Side-chain swaps in a minibinder against an archaeal AbrB/MazE/SpoVT protein

This site mixes charged side chains with exposed hydrophobic groups and serine-bearing loops, so a binder has to cover nonpolar surface while compensating polar groups for the water they lose. The target is an AbrB/MazE/SpoVT family DNA-binding domain-containing protein from a Nitrososphaerota archaeon, and the binder is a 90-residue minibinder that meets it with two helices.

Target sequence: MTNEVLLETTVLSRGERTTVPQRVKELLKLRSTPGKLTKLLWTQEGDEIVVTRGTPQSSFMKTLLSSDGTAAVPKHVREALKLKWTPDKAERILWIQKGNKIIVARYTEVESHILA

Starting binder sequence: HKMTREELIEKIIETKRKMAELEGILLDIFEIENELKIAKHEAEARGDKKEAKKLNKMLEKAQDLYGKTADEYNKYSVELNEAIEQLEAL

All structures and binding effects here are computed rather than measured, and they may be mistaken. Every swap is in the binder, and each trial is compared with the parent sequence, meaning the best design up to that point.

Trial 1. When E60L+A70V is applied, binding should weaken sharply. In helix 2 of the binder, Glu60 forms a salt bridge with target Arg14, while Ala70 only grazes target Ala72. The variant has no reliably modelled binding position. Leucine cannot pair with a charge and valine may crowd its neighbour, but the two effects are not separated. Neither swap is kept.

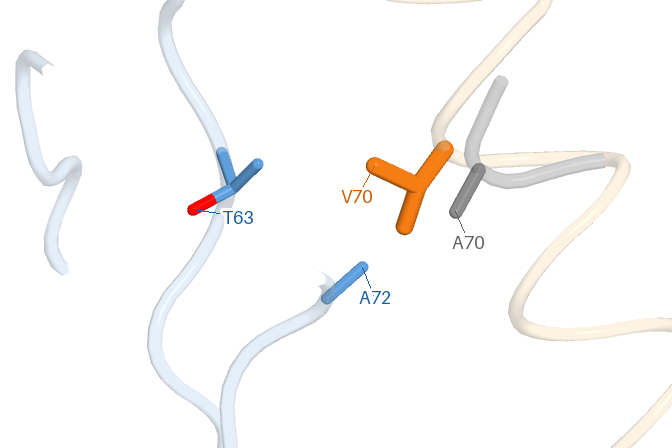
A70V beside target Thr63 and Ala72, with the old side chain in gray, the new one in orange and target residues in blue. Here and below, any dashes link polar atoms that lie close in one sampled model; a bond that most other predictions lack is treated as absent in the text.

Trial 2. If K37E+E60Y were made, binding would probably be severely compromised. Binder Lys37, in helix 1, lies at the edge of contact with target Asp68, which a glutamate could repel. Tyrosine at position 60 gives up the charge pairing with target Arg14. No dependable complex emerges, and the parent sequence stays.

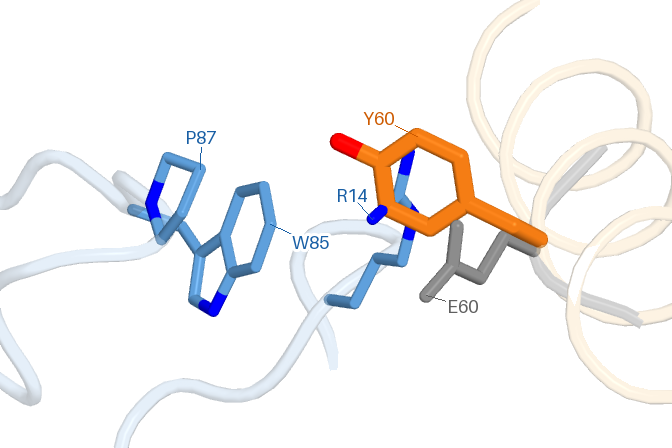
E60Y overlaid on the parent pose, with target Arg14, Trp85 and Pro87.

Trial 3. The E23K+Y66L change is predicted to hurt binding badly. Binder Glu23, in helix 1, rests against target Leu37 and pairs with target Lys39. Binder Tyr66, in helix 2, lies against target Arg17 and hydrogen-bonds to target Ser66. The variant's placement is uncertain, but charge reversal and loss of the phenol group are both plausible costs. It is discarded.

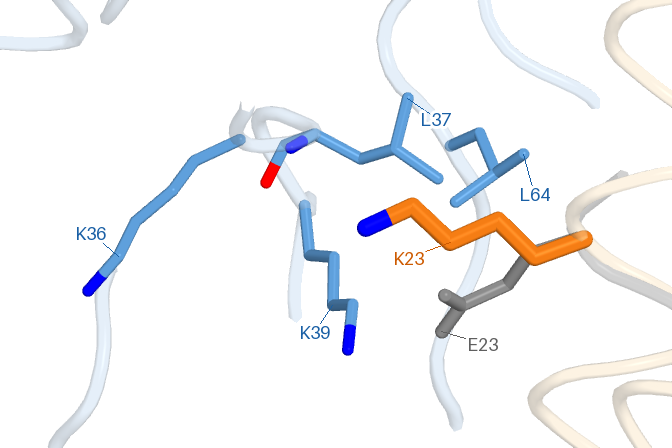
E23K overlaid on the parent pose, with target Lys36, Leu37, Lys39 and Leu64.

Trial 4. D64Y+D71Y is expected to render the binder far less potent. Its helix 2 residues Asp64 and Asp71 form salt bridges with target Arg14 and Arg78, respectively. Aromatic rings can stack on arginine, yet no convincing complex results, suggesting that at least one of these acids is needed. Both aspartates stay.

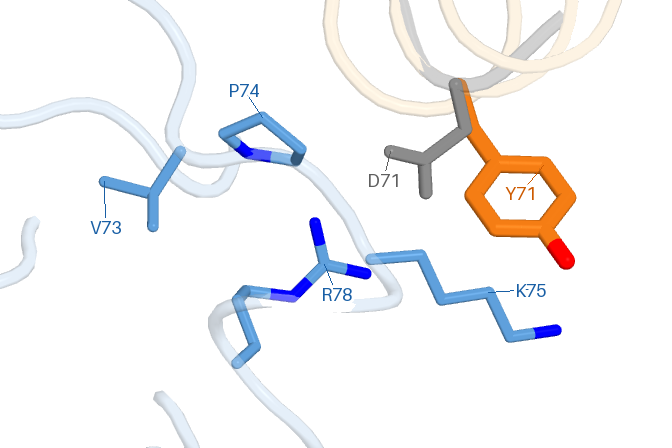
D71Y overlaid on the parent pose, with target Val73, Pro74, Lys75 and Arg78.

Trial 5. The E33K+D71M variant shows greatly reduced predicted binding. Binder Glu33, in helix 1, pairs with target Arg17, so lysine would bring like charges together. Methionine at position 71 would deprive target Arg78 of its partner. These explanations are inferred from the parent sequence, which is retained, because the variant's own contacts are unresolved.

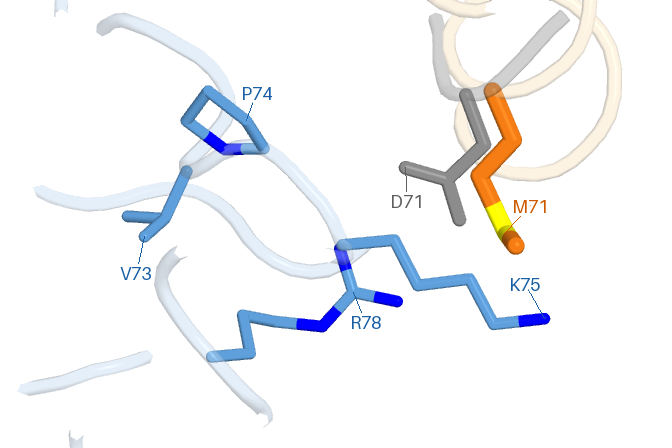
D71M overlaid on the parent pose, with target Val73, Pro74, Lys75 and Arg78.

Trial 6. As a result of E60D+D64E, computed affinity falls steeply. Both original acids pair with target Arg14, and the swaps preserve charge while shortening one side chain and lengthening the other. Even so, the variant cannot be placed reliably and is dropped. The reach of the carboxylates appears to matter as well as their charge.

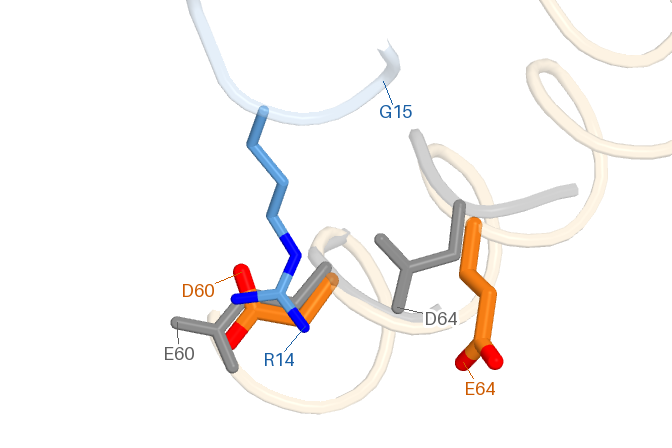
E60D+D64E overlaid on the parent pose, with target Arg14 and Gly15.

Trial 7. When E60W+D64R is applied, the hold on the target should weaken greatly. The acids around target Arg14 give way to a bulky indole and a positive charge, probably turning attraction into repulsion. No trustworthy bound arrangement is found, and the parent sequence stands.

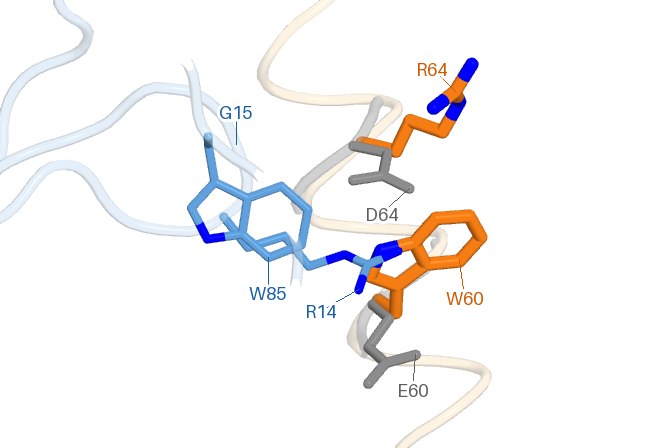
E60W+D64R overlaid on the parent pose, with target Arg14, Gly15 and Trp85.

Trial 8. If E23V+E60Q were made, binding would probably be heavily compromised. Glutamine keeps roughly the shape of binder Glu60 without its charge toward target Arg14, and valine cannot pair with target Lys39. Either loss could explain why the complex is poorly defined. The swaps are not carried forward.

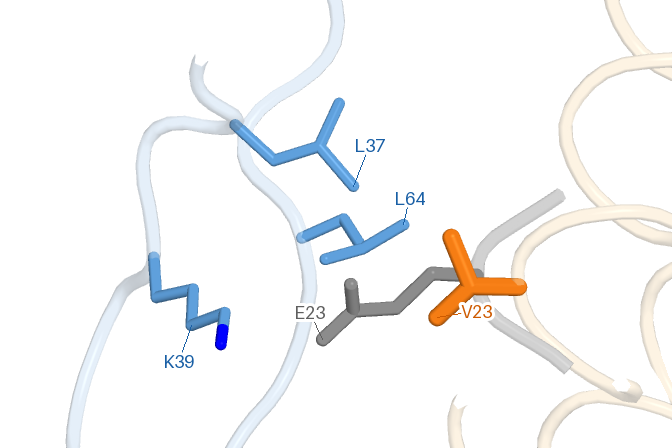
E23V overlaid on the parent pose, with target Leu37, Lys39 and Leu64.

Trial 9. The E23I+E60L change hurts modelled binding severely. Isoleucine might seem suited to target Leu37, but these swaps remove the salt bridges to target Lys39 and Arg14. With no credible docking arrangement, hydrophobic surface looks a poor substitute for those charges. Both glutamates remain.

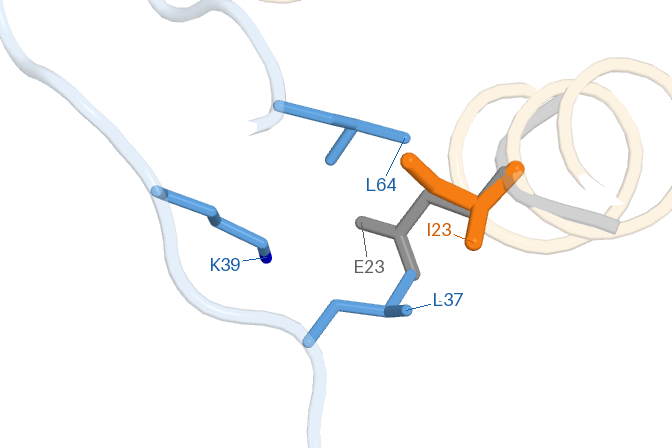
E23I overlaid on the parent pose, with target Leu37, Lys39 and Leu64.

Trial 10. E23F+Y73D is predicted to render the binder much less potent. Binder Tyr73, in helix 2, covers Lys62 and Leu64 on a target strand. Aspartate might attract that lysine but would probably leave the leucine less covered, while phenylalanine forfeits the pairing with target Lys39. The variant's position is uncertain, and it is set aside.

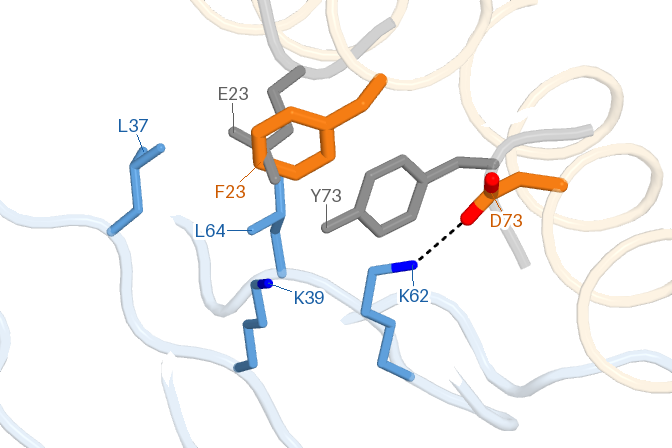
E23F+Y73D with target Leu37, Lys39, Lys62 and Leu64.

Trial 11. The M19E+L27Y variant shows improved predicted binding. In helix 1, binder Met19 only brushes target Lys62, whereas Glu19 forms a salt bridge with it. Binder Tyr27 rests on target Leu37, as the leucine did. Elsewhere, binder Glu23 gains contact with target Leu64, and binder Asn81 meets target Gln57 and hydrogen-bonds to its backbone. The new charge pair and the broader ring may both contribute, as neither is tested alone. This variant becomes the parent sequence.

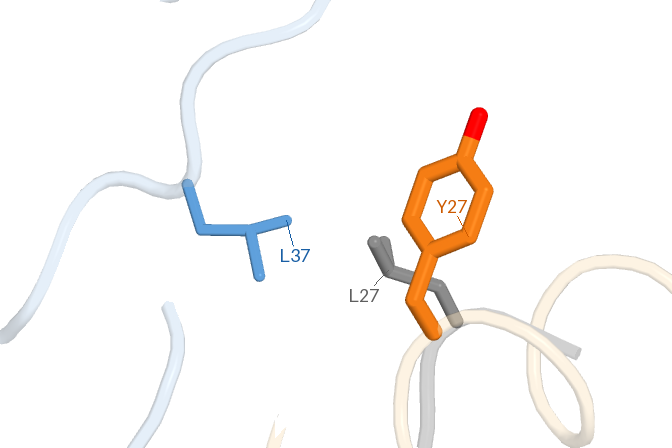
L27Y with target Leu37.

Trial 12. As a result of E23L+E60Y, predicted affinity decreases sharply. Binder Leu23 still touches target Leu64 but loses target Leu37 and the salt bridge to target Lys39. Binder Tyr60 lies against target Arg14 without pairing with its charge. Packing alone therefore seems insufficient at one or both positions, and the swaps are rejected.

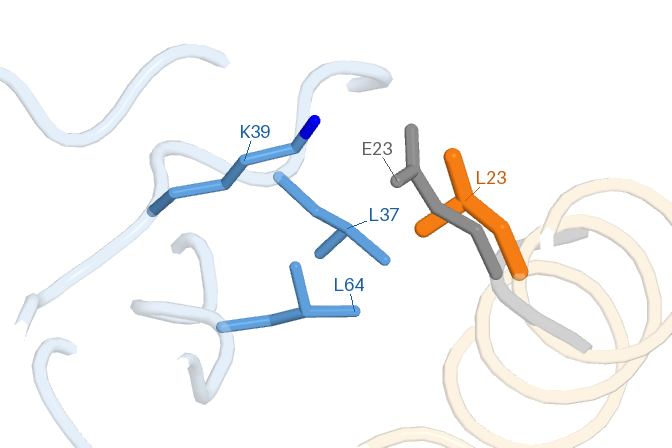
E23L with target Leu37, Lys39 and Leu64.

Trial 13. When E33F+Y66H is applied, binding should become far weaker. Both original residues engage target Arg17, binder Glu33 through charge and binder Tyr66 through packing. Removing the acid and shrinking the ring plausibly leaves that arginine poorly held, although the variant gives no dependable structure to confirm this. The parent sequence is unchanged.

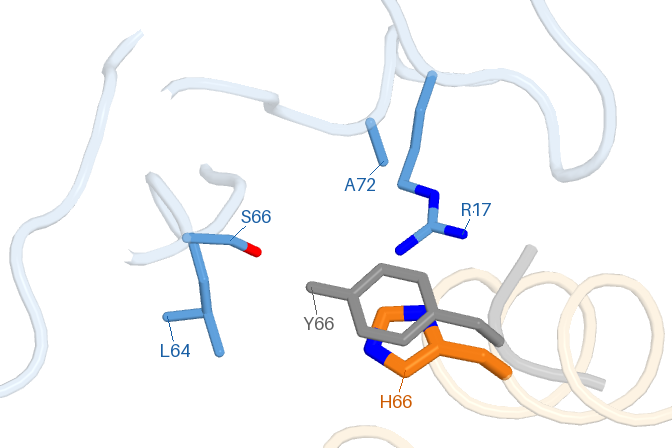
Y66H overlaid on the parent pose, with target Arg17, Leu64, Ser66 and Ala72.

Trial 14. If E23R+Y73L were made, binding would probably suffer greatly. Arginine would face the like charge of target Lys39, and leucine offers less surface than tyrosine to target Lys62 and Leu64. The bound geometry is unresolved, so either or both may be responsible. Neither is adopted.

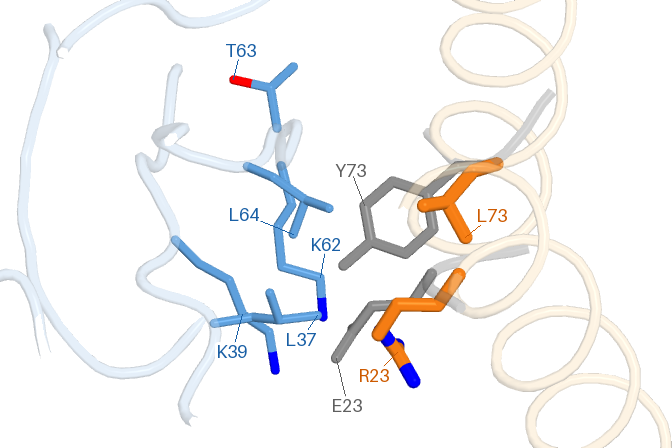
E23R+Y73L overlaid on the parent pose, with target Leu37, Lys39, Lys62, Thr63 and Leu64.

Trial 15. The N74Q+E85W change is predicted to be roughly neutral for binding. In helix 2, binder Gln74 keeps contact with target Met61 and adds target Pro74, but lacks the asparagine's hydrogen bond to the backbone of target Lys62. Binder Trp85 gives up the glutamate's packing and hydrogen bonding with target Ser58 and only skims target Ser59. Binder Asn81 shifts from target Gln57 and Ser58 to target Phe60. Gains may offset losses, or these contacts may matter little. The parent sequence is retained.

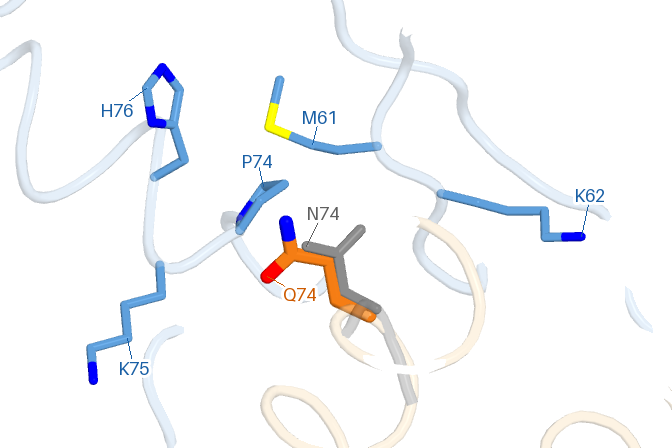
N74Q with target Met61, Lys62, Pro74, Lys75 and His76.

Trial 16. Q63E+D64Y is expected to render the binder far less potent. Binder Gln63, in helix 2, lies against target Arg14, and as glutamate it forms a salt bridge there. Binder Tyr64 loses the aspartate's bridge to the same arginine and makes no lasting target contact. An acid at the neighbouring position apparently cannot stand in for binder Asp64, and the variant is dropped.

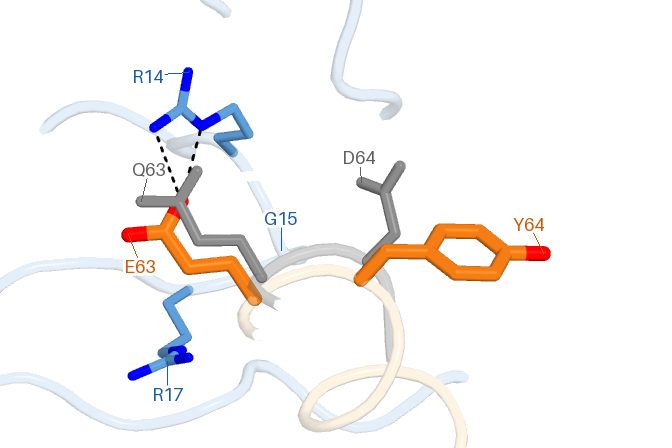
Q63E+D64Y with target Arg14, Gly15 and Arg17.

Trial 17. The F30D+N74V variant shows stronger computed binding. In helix 1, binder Phe30 lies against target Ser66 and Asp68, whereas Asp30 hydrogen-bonds to the backbone and side chain of target Ser67. Binder Val74 gives up the backbone bond to target Lys62, keeps target Met61 and adds target Pro74. Binder Asn34 and Tyr66 gain hydrogen bonds to target Ser67 and Ser66, respectively, although binder Glu33 now sits near the like charge of target Asp68. A polar residue on a polar loop and a nonpolar one on a hydrophobic patch both make chemical sense, but their shares are unknown. This variant becomes the parent sequence.

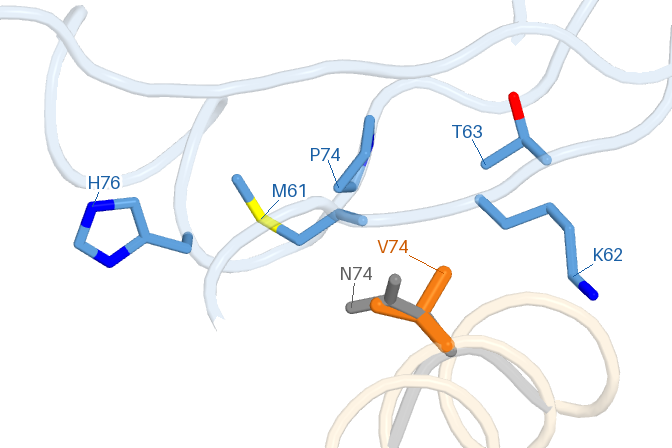
N74V with target Met61, Lys62, Thr63, Pro74 and His76.

Trial 18. As a result of E14D+D71Q, modelled affinity drops steeply. Binder Glu14, in helix 1, has no persistent target contact, so suspicion falls on removing the bridge between binder Asp71 and target Arg78. An effect of binder Asp14 on helix stability cannot be excluded. The variant has no well-defined placement and is discarded.

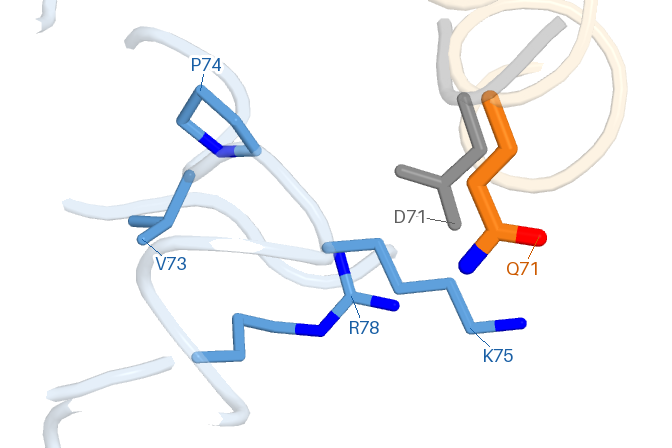
D71Q overlaid on the parent pose, with target Val73, Pro74, Lys75 and Arg78.

Trial 19. When D71Q+V78I is applied, binding should weaken drastically. Binder Val78, in helix 2, rests on target Met61, where isoleucine might be too large, and glutamine again removes the charge facing target Arg78. No reliable complex is obtained. Every variant lacking binder Asp71 fares poorly, which implicates that acid although it is never swapped alone. The parent sequence stays.

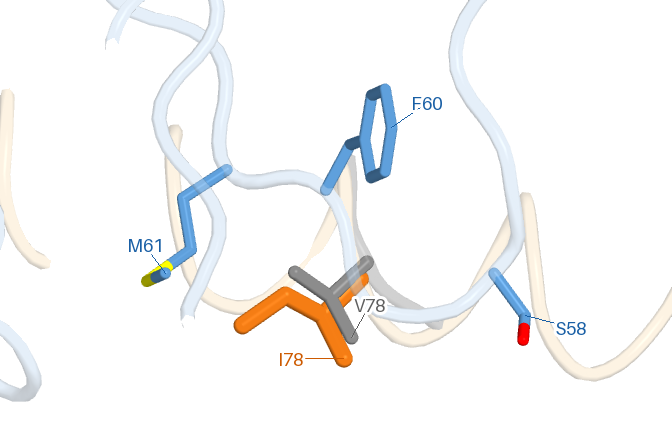
V78I overlaid on the parent pose, with target Ser58, Phe60 and Met61.

The best design carries M19E+L27Y+F30D+N74V, from trials 11 and 17. It is predicted to bind far better than the starting design, with a confidently modelled interface.

Final binder sequence: HKMTREELIEKIIETKRKEAELEGILYDIDEIENELKIAKHEAEARGDKKEAKKLNKMLEKAQDLYGKTADEYVKYSVELNEAIEQLEAL

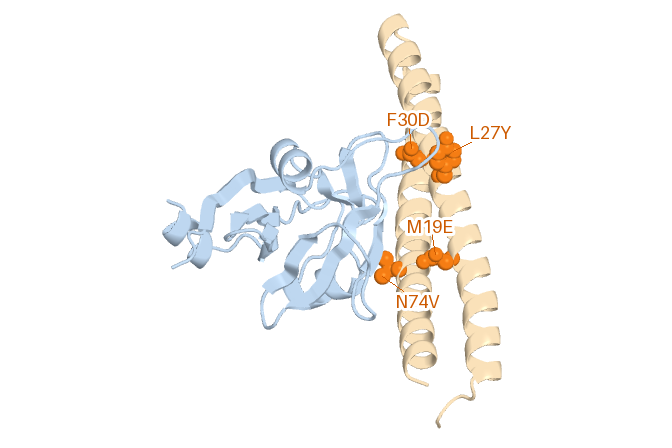
The whole final complex, with the target in pale blue, the binder in pale orange and the side chains that differ from the start as orange spheres.

The predictions favor well-placed acids facing the target's basic residues: binder Glu60 and Asp64 at target Arg14, Glu33 at target Arg17, Glu23 at target Lys39, Asp71 at target Arg78 and Glu19 at target Lys62. They also favor aromatic or aliphatic cover, with binder Tyr27 on target Leu37, Leu26 and Tyr73 on target Leu64, Tyr66 along target Arg17, and Val74 and Val78 on target Met61. The target loop at Ser67 suits small hydrogen-bonding side chains such as binder Asp30 and Asn34, while the contacts of binder Asn81 and Glu85 near target Ser58 seem more negotiable.

Because the swaps come in pairs, these assignments are inferences. The predictions argue against neutralizing or reversing the established salt-bridging acids, trading them for hydrophobic bulk, or shrinking binder Tyr66 and Tyr73. Around target Arg14, they favor preserving the length and position of the acids as well as their charge.